Interviewer: The target is a vertebrate exosome complex exonuclease RRP44 S1 domain-containing protein: MAQYAQRSSVAFHMQLFFKSKGVVSEEGFVLFVRKNAVVVLIPKYGLEGTVFFDSKDLKLNVTFDEEGPTLCVEGIGLNMFDRVCVRVSLDSSNLQHQRIRMHLVRPEV

The starting nanobody, numbered sequentially along its chain, is: QVQLQESGGGLVQAGGSLRLSCAASGFTFSSYIMGWYRQAPGKEREFVAAINLRGRTLYADSVKGRFTISRDNAKNTVYLQMNSLKPEDTAVYYCAARDGKDDELRSYWGQGTQVTVSS

Backbone model:
């Protein structure tokens, strides 16, 4: 059987769950560290998403160290497999491509 | 072309052990996070274990202390040692590879290998 790249996707029942719950906070772990983002796994739901730190409205101090890799946000280092807490919500602005949004809650930046 | 091939599944009695292997090709193995997921009939795919490029590991609570993930970068292979198996561990186990450089969160998946734990 052929292997294909798959984007992180949200099962339909998880979309309904988050739509009904609104915004929830969940424990997760950093899977990847990128220049302006971390990818977080929430094991409770088998859910993965990206937390972005490149908002021009927030003007966060973000530096990336390839040697870790480590992303430092406001002086706080984020490393692969670090435990985090994220706020999760469903972005329904495009009904054909509903997406999970995640924001870091702990550590606070 | 990314390829992931799992092996080592089978039928085992409760309390037994199995070791899964996943041979990888088509990417720079040492720079990827490797992981194992599983899916039982009628359930969603769930996370089992992951190992990053520095060798740090992460486990689902349901398998901590019983399963061990490891990698051999020279052989482009990731392993899952499964001890103290329970009927609840019965599932198809999938190897996954994740490239942290891809903004699209690209994941590559194997075909899966069946693990069946009889009581």

Designer: All structures and binding outcomes here are computed predictions, not measurements.

Interviewer: Does Ile51Leu+Arg98Ala in the binder favour or disfavour binding?

Designer: It strongly disfavours predicted binding. The binder's Ile51 only grazes target Phe81, but Arg98 in CDR3 rests on target Phe32 and forms a salt bridge with Glu48. Alanine's inability to do that job may be the problem, though the variant has no reliable pose to inspect.

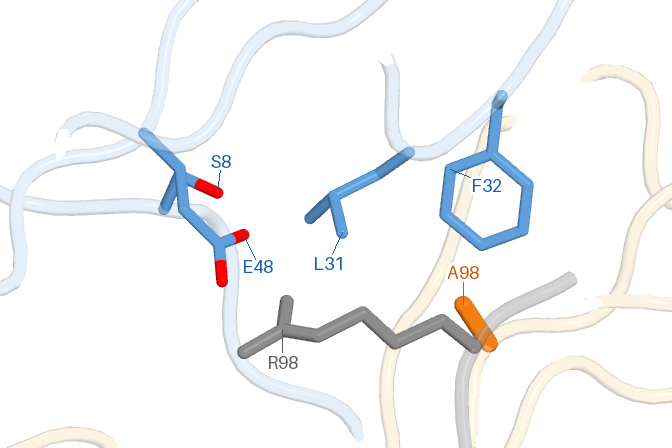
Arg98Ala is overlaid on the earlier pose, with the old side chain gray, the new one orange, and target Leu31, Phe32 and Glu48 blue. The close-ups each come from a single predicted structure, whose polar contacts are dashed; the description keeps to bonds found in a majority of the models.

Interviewer: Is Ile33Leu+Leu58Trp good or bad for binding?

Designer: Very bad, by prediction. Ile33 in CDR1 and Leu58 in CDR2 flank target Phe81, also touching the target's Phe32 and Phe29 respectively. No convincing complex emerges, perhaps because tryptophan crowds this hydrophobic patch.

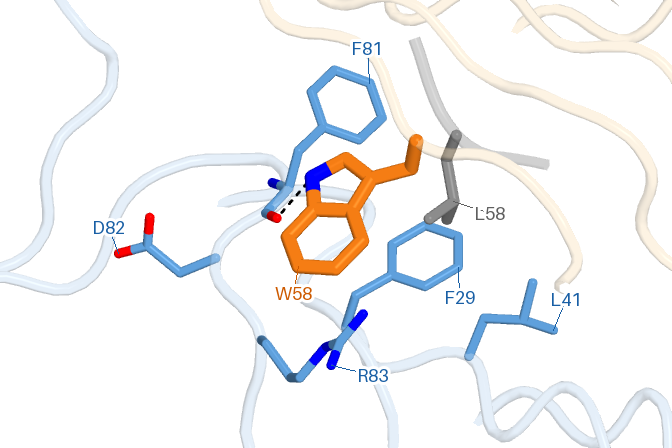
Leu58Trp is shown with target Phe29, Leu41 and Phe81.

Interviewer: Does Arg54Gly+Leu105Gly outperform the baseline?

Designer: No, they are predicted to perform alike. CDR2 loses Arg54's hydrogen bonds to the target backbone at Glu67 and Gly68. CDR3 trades Leu105's contact with target Val39 for a backbone hydrogen bond to Arg7. Neither side chain seems essential here.

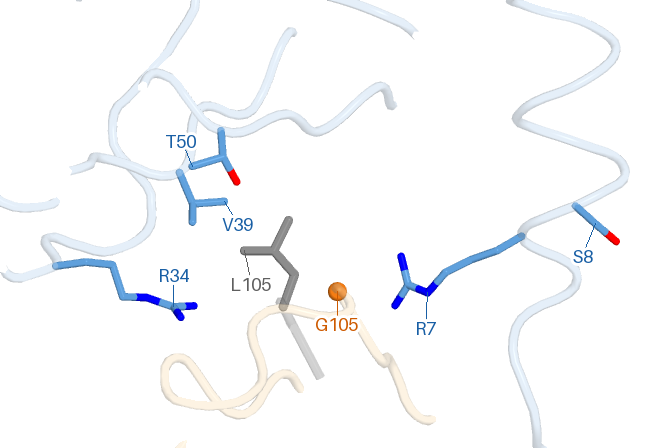
Leu105Gly is shown with target Arg7, Arg34 and Val39.

Interviewer: Is Thr57Tyr+Arg98Phe tolerated without loss of affinity?

Designer: Yes, with modelled affinity about unchanged, so the starting design stays. Binder position 57 skims target Phe81 either way. Phe98 gives up the salt bridge to target Glu48 but covers Leu31 as well as Phe32, plausibly an even trade.

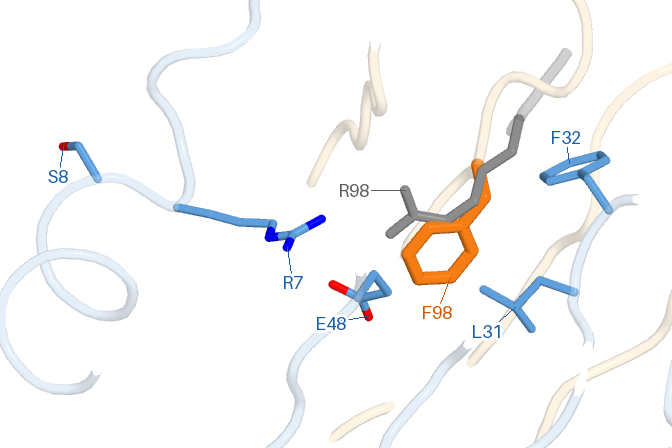
Arg98Phe is shown with target Leu31, Phe32 and Glu48.

Interviewer: I only have budget for variants that improve binding. Does Gly100Asp qualify?

Designer: It qualifies; predicted binding rises sharply, and this becomes the baseline. The CDR3 glycine offers target Arg34 only a backbone hydrogen bond. Aspartate forms a salt bridge with that arginine and leans on target Phe32, which probably outweighs several polar contacts lost elsewhere.

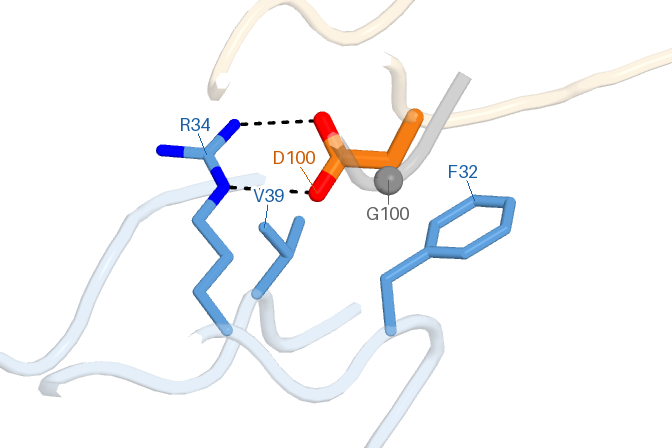
Gly100Asp is shown with target Phe32, Arg34 and Val39.

Interviewer: How does Arg98Gln+Asp100Thr affect binding?

Designer: It heavily disfavours binding in the model. Both new side chains still meet target Phe32, but they are neutral, and the salt bridges to target Glu48 and Arg34 vanish. That is the likely cost.

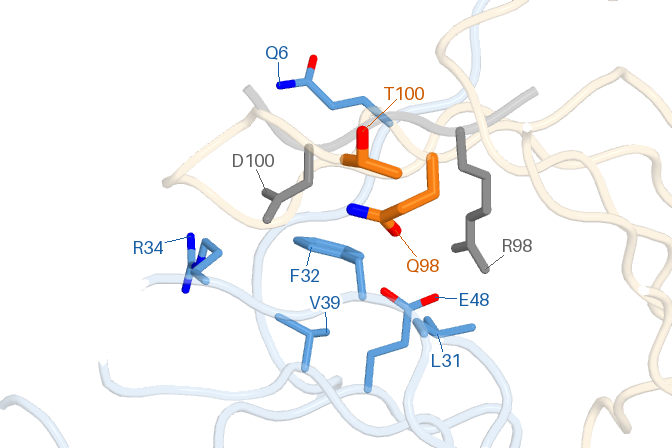
Arg98Gln+Asp100Thr is shown with target Phe32, Arg34 and Glu48.

Interviewer: Good or bad: Leu53Thr?

Designer: Very bad for expected binding. Leu53 in CDR2 lies against target Met80, and the shorter, more polar threonine makes no lasting contact. The binder's Asp100 also loses its salt bridge, so the damage may not be purely local.

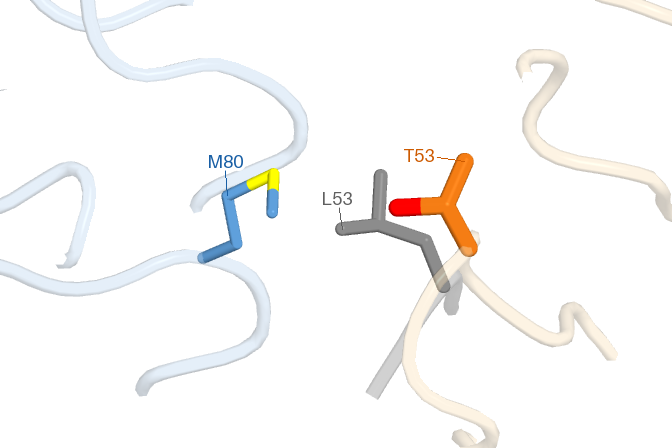
Leu53Thr is shown with target Met80.

Interviewer: Does Ile33Leu+Arg54Tyr beat the baseline?

Designer: No, the predictions are similar, so the baseline stands. Leu33 keeps target Phe32 and Phe81 but lets go of Met80. Tyr54 swaps hydrogen bonds for packing against target Pro69 and Met80, possibly compensating. This casts suspicion on Leu58Trp in the earlier pair.

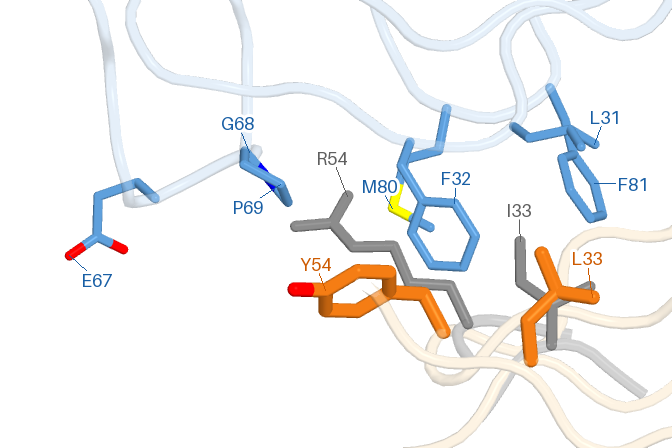
Ile33Leu+Arg54Tyr is shown with target Phe32, Pro69, Met80 and Phe81.

Interviewer: Is Asp103Ser tolerated?

Designer: No, much predicted affinity is lost. Asp103 in CDR3 holds target Arg34 through a salt bridge, packing and a backbone hydrogen bond. Serine sustains none of these, and the binder's Asp100 loses its bridge too, suggesting the two aspartates work together.

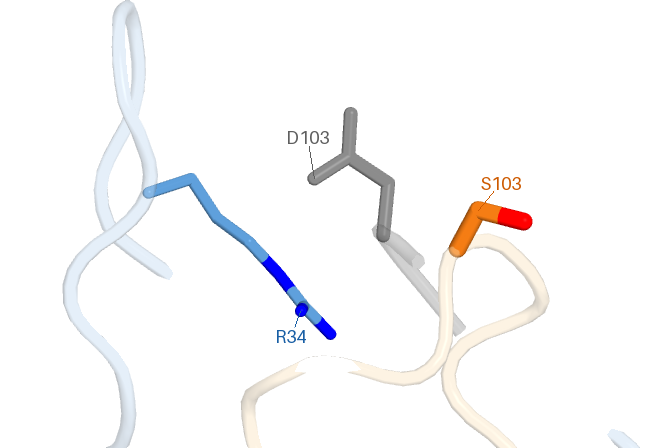
Asp103Ser is shown with target Arg34.

Interviewer: Does Asn52Lys+Leu105Trp earn a place in my budget?

Designer: It doesn't; computed binding drops steeply. Asn52 in CDR2 sits against target Phe81, and the binder's Leu105 against target Phe32 and Val39. Either larger replacement might crowd the interface, but without a trustworthy pose I cannot separate them.

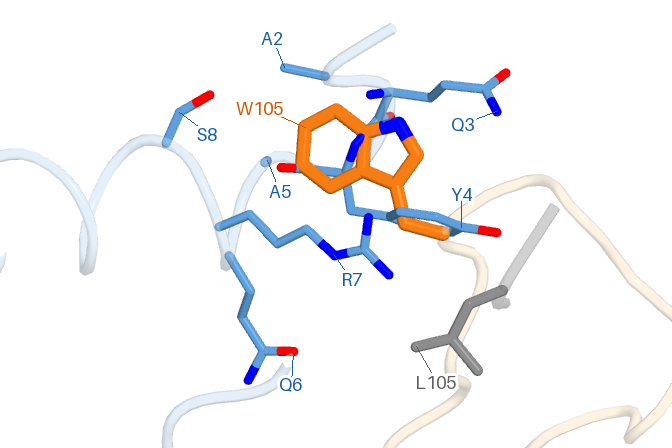
Leu105Trp is overlaid on the earlier pose beside target Ala2 through Ser8.

Interviewer: Does Leu58Tyr favour or disfavour binding?

Designer: It strongly disfavours predicted binding. The binder's Leu58 fits against target Phe29 and Phe81, and tyrosine leaves no dependable pose. Together with the tryptophan candidate, this suggests too little room for a large ring.

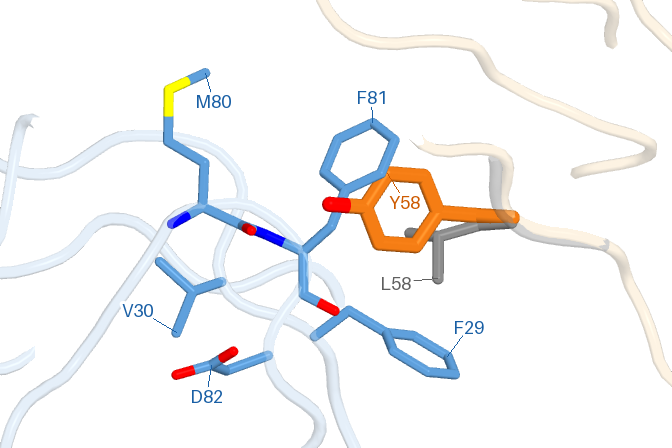
Leu58Tyr is overlaid on the earlier pose beside target Phe29 and Phe81.

Interviewer: Is Ile33Phe+Arg56Leu good or bad?

Designer: Very bad, according to the model. The binder's Ile33 nestles against target Phe32, Met80 and Phe81, and Arg56 in CDR2 also lies on that last ring. The variant cannot be placed reliably; phenylalanine may overfill the space.

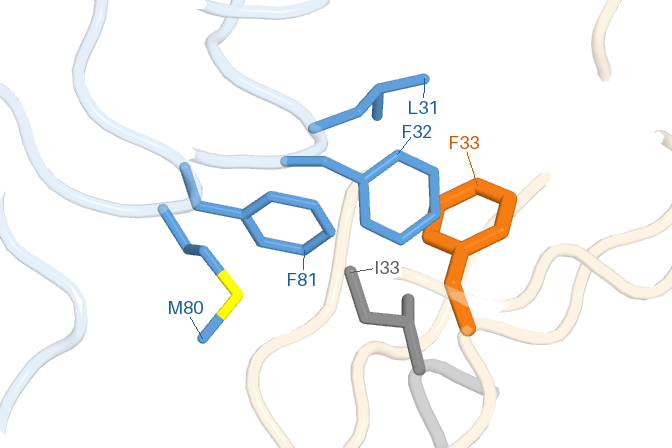
Ile33Phe is shown with target Phe32, Met80 and Phe81.

Interviewer: Does Arg56Leu+Leu105Val outperform the baseline?

Designer: No, predicted binding is about level, and neither replacement is kept. Leu56 only brushes target Met80 and Phe81, while Val105 preserves the hydrophobic contacts with target Phe32 and Val39. Ile33Phe thus looks the likelier culprit in the previous candidate.

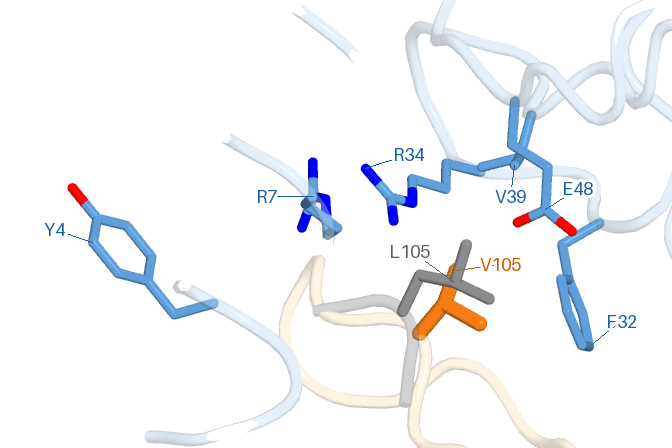
Leu105Val is shown with target Phe32 and Val39.

Interviewer: Can the binder take Asp103Ser+Leu105Phe without losing affinity?

Designer: No, modelled affinity falls a long way. The pose shifts, with Phe105 against target Arg34, Val39 and Thr50. The binder's Ser103 hardly reaches that arginine, and both salt bridges to it disappear again. The new packing apparently cannot replace them.

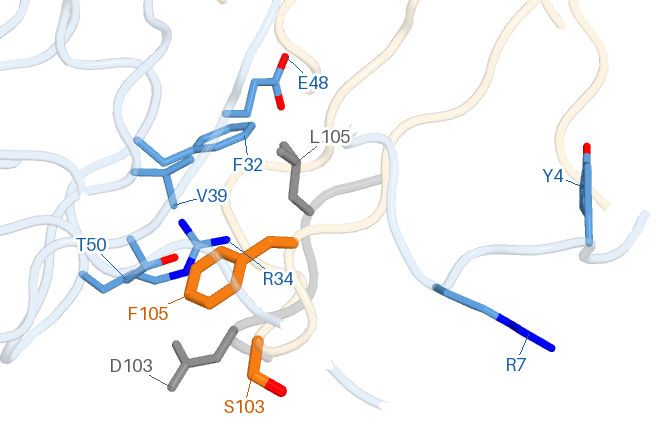
Asp103Ser+Leu105Phe is shown with target Arg34, Val39 and Thr50.

Interviewer: Does Asp100Thr alone qualify for my budget?

Designer: It doesn't; predicted binding goes down. Threonine retains contact with target Phe32 but loses the bridge to Arg34, again pointing to charge. The fall is smaller than with Arg98Gln included, so that glutamine probably carries its own cost.

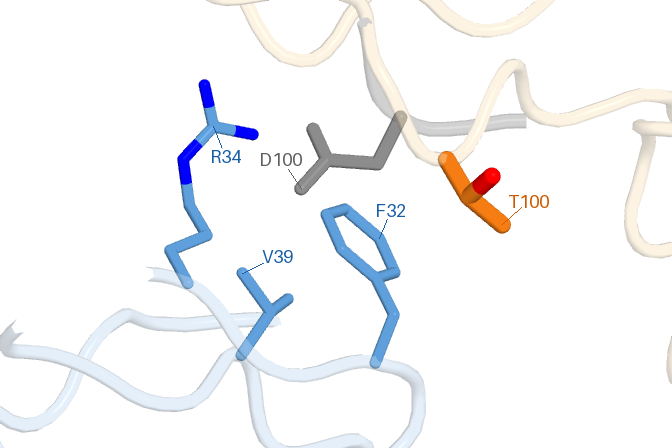
Asp100Thr is shown with target Phe32, Arg34 and Val39.

Interviewer: What does Leu53Thr+Arg98Tyr do to binding?

Designer: It favours predicted binding, and both replacements enter the baseline. Thr53 scarcely reaches target Met80, while Tyr98 replaces a salt bridge with broad packing across target Leu31, Phe32 and Glu48. Since Leu53Thr alone does badly, tyrosine probably supplies the gain. Its polar tip may suit this partly charged surface better than phenylalanine does, though their backgrounds differ.

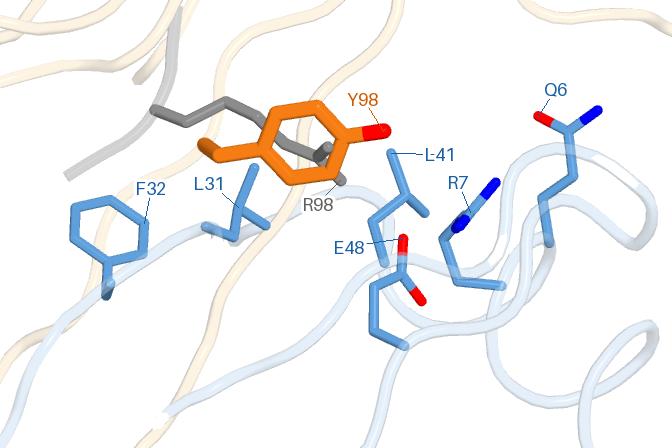
Arg98Tyr is shown with target Leu31, Phe32 and Glu48.

Interviewer: Good or bad: Ala50Trp+Tyr108Ile?

Designer: Very bad for computed binding. Ala50 in CDR2 tucks against target Phe81, and Tyr108 in CDR3 touches target Ala2. No credible pose results. I suspect tryptophan's bulk, but neither replacement is isolated.

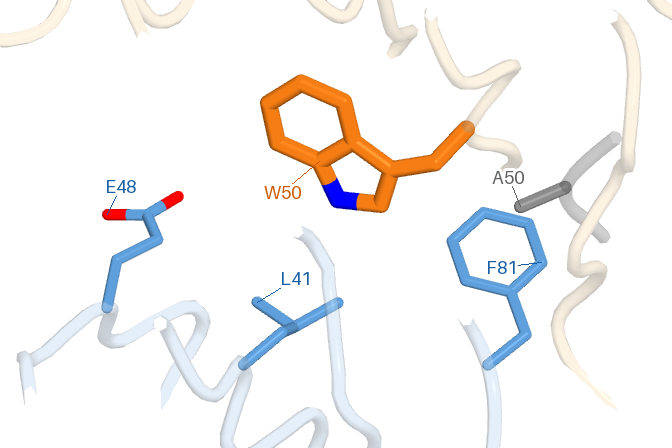
Ala50Trp is shown with target Leu41, Glu48 and Phe81.

Interviewer: Does Asn52Phe+Arg54Lys outperform the baseline?

Designer: No, it is predicted to underperform badly. Asn52 contacts target Phe81, and the binder's Arg54 hydrogen-bonds to the target backbone at Glu67 and Gly68. The new arrangement is uncertain, but position 54 accepts glycine and tyrosine in other candidates, so crowding at 52 seems likelier.

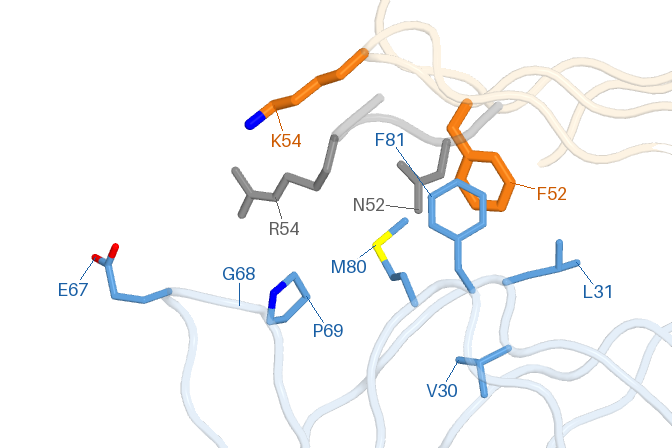
Asn52Phe+Arg54Lys is shown with target Glu67, Gly68 and Phe81.

Interviewer: Is Ile33Val+Asp99Tyr tolerated?

Designer: Yes, and predicted affinity even improves, making this the baseline. Val33 touches target Leu31, Phe32 and Phe81 just as isoleucine does, and position 99 in CDR3 only grazes target Phe32 either way. The contacts don't explain the gain.

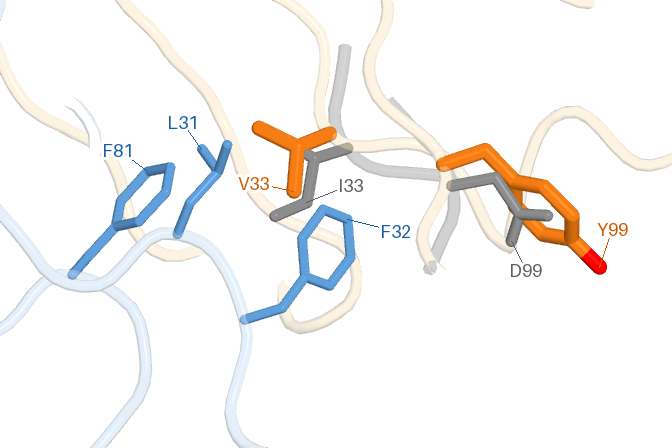
Ile33Val+Asp99Tyr is shown with target Leu31, Phe32 and Phe81.

Interviewer: Which design is best overall?

Designer: The one carrying Ile33Val+Leu53Thr+Arg98Tyr+Asp99Tyr+Gly100Asp, which has a confidently modelled interface and is predicted to bind far better than the start: QVQLQESGGGLVQAGGSLRLSCAASGFTFSSYVMGWYRQAPGKEREFVAAINTRGRTLYADSVKGRFTISRDNAKNTVYLQMNSLKPEDTAVYYCAAYYDKDDELRSYWGQGTQVTVSS

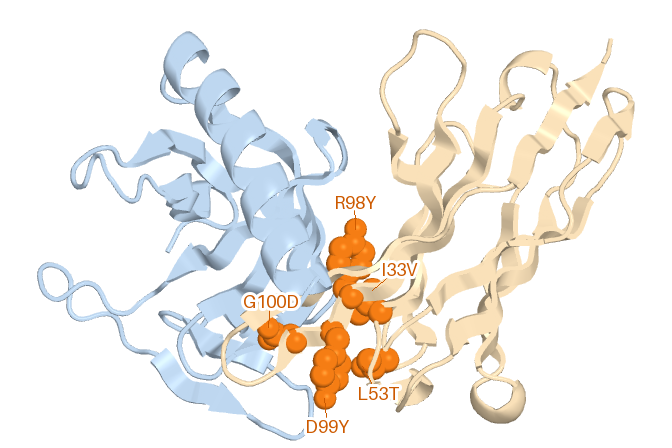
The final complex shows the target in pale blue and the binder in pale orange, with side chains that differ from the start as orange spheres.

Interviewer: What does this target want from a binder?

Designer: The predictions favour a close fit around two features. One is the target's hydrophobic surface of Phe29, Leu31, Phe32 and Phe81. It suits modest binder side chains, namely Val33, Ala50, Asn52 and Leu58, alongside a tyrosine at 98. The other is target Arg34, which suits aspartates at binder positions 100 and 103.

Binder positions 54, 56 and 105 look more forgiving, though both candidates with a ring at 105 fare poorly. The predictions argue against neutralising either aspartate, placing glutamine at 98 or putting a large ring at 58. On the weaker evidence of paired replacements, they also discourage extra bulk at 33, 50 and 52.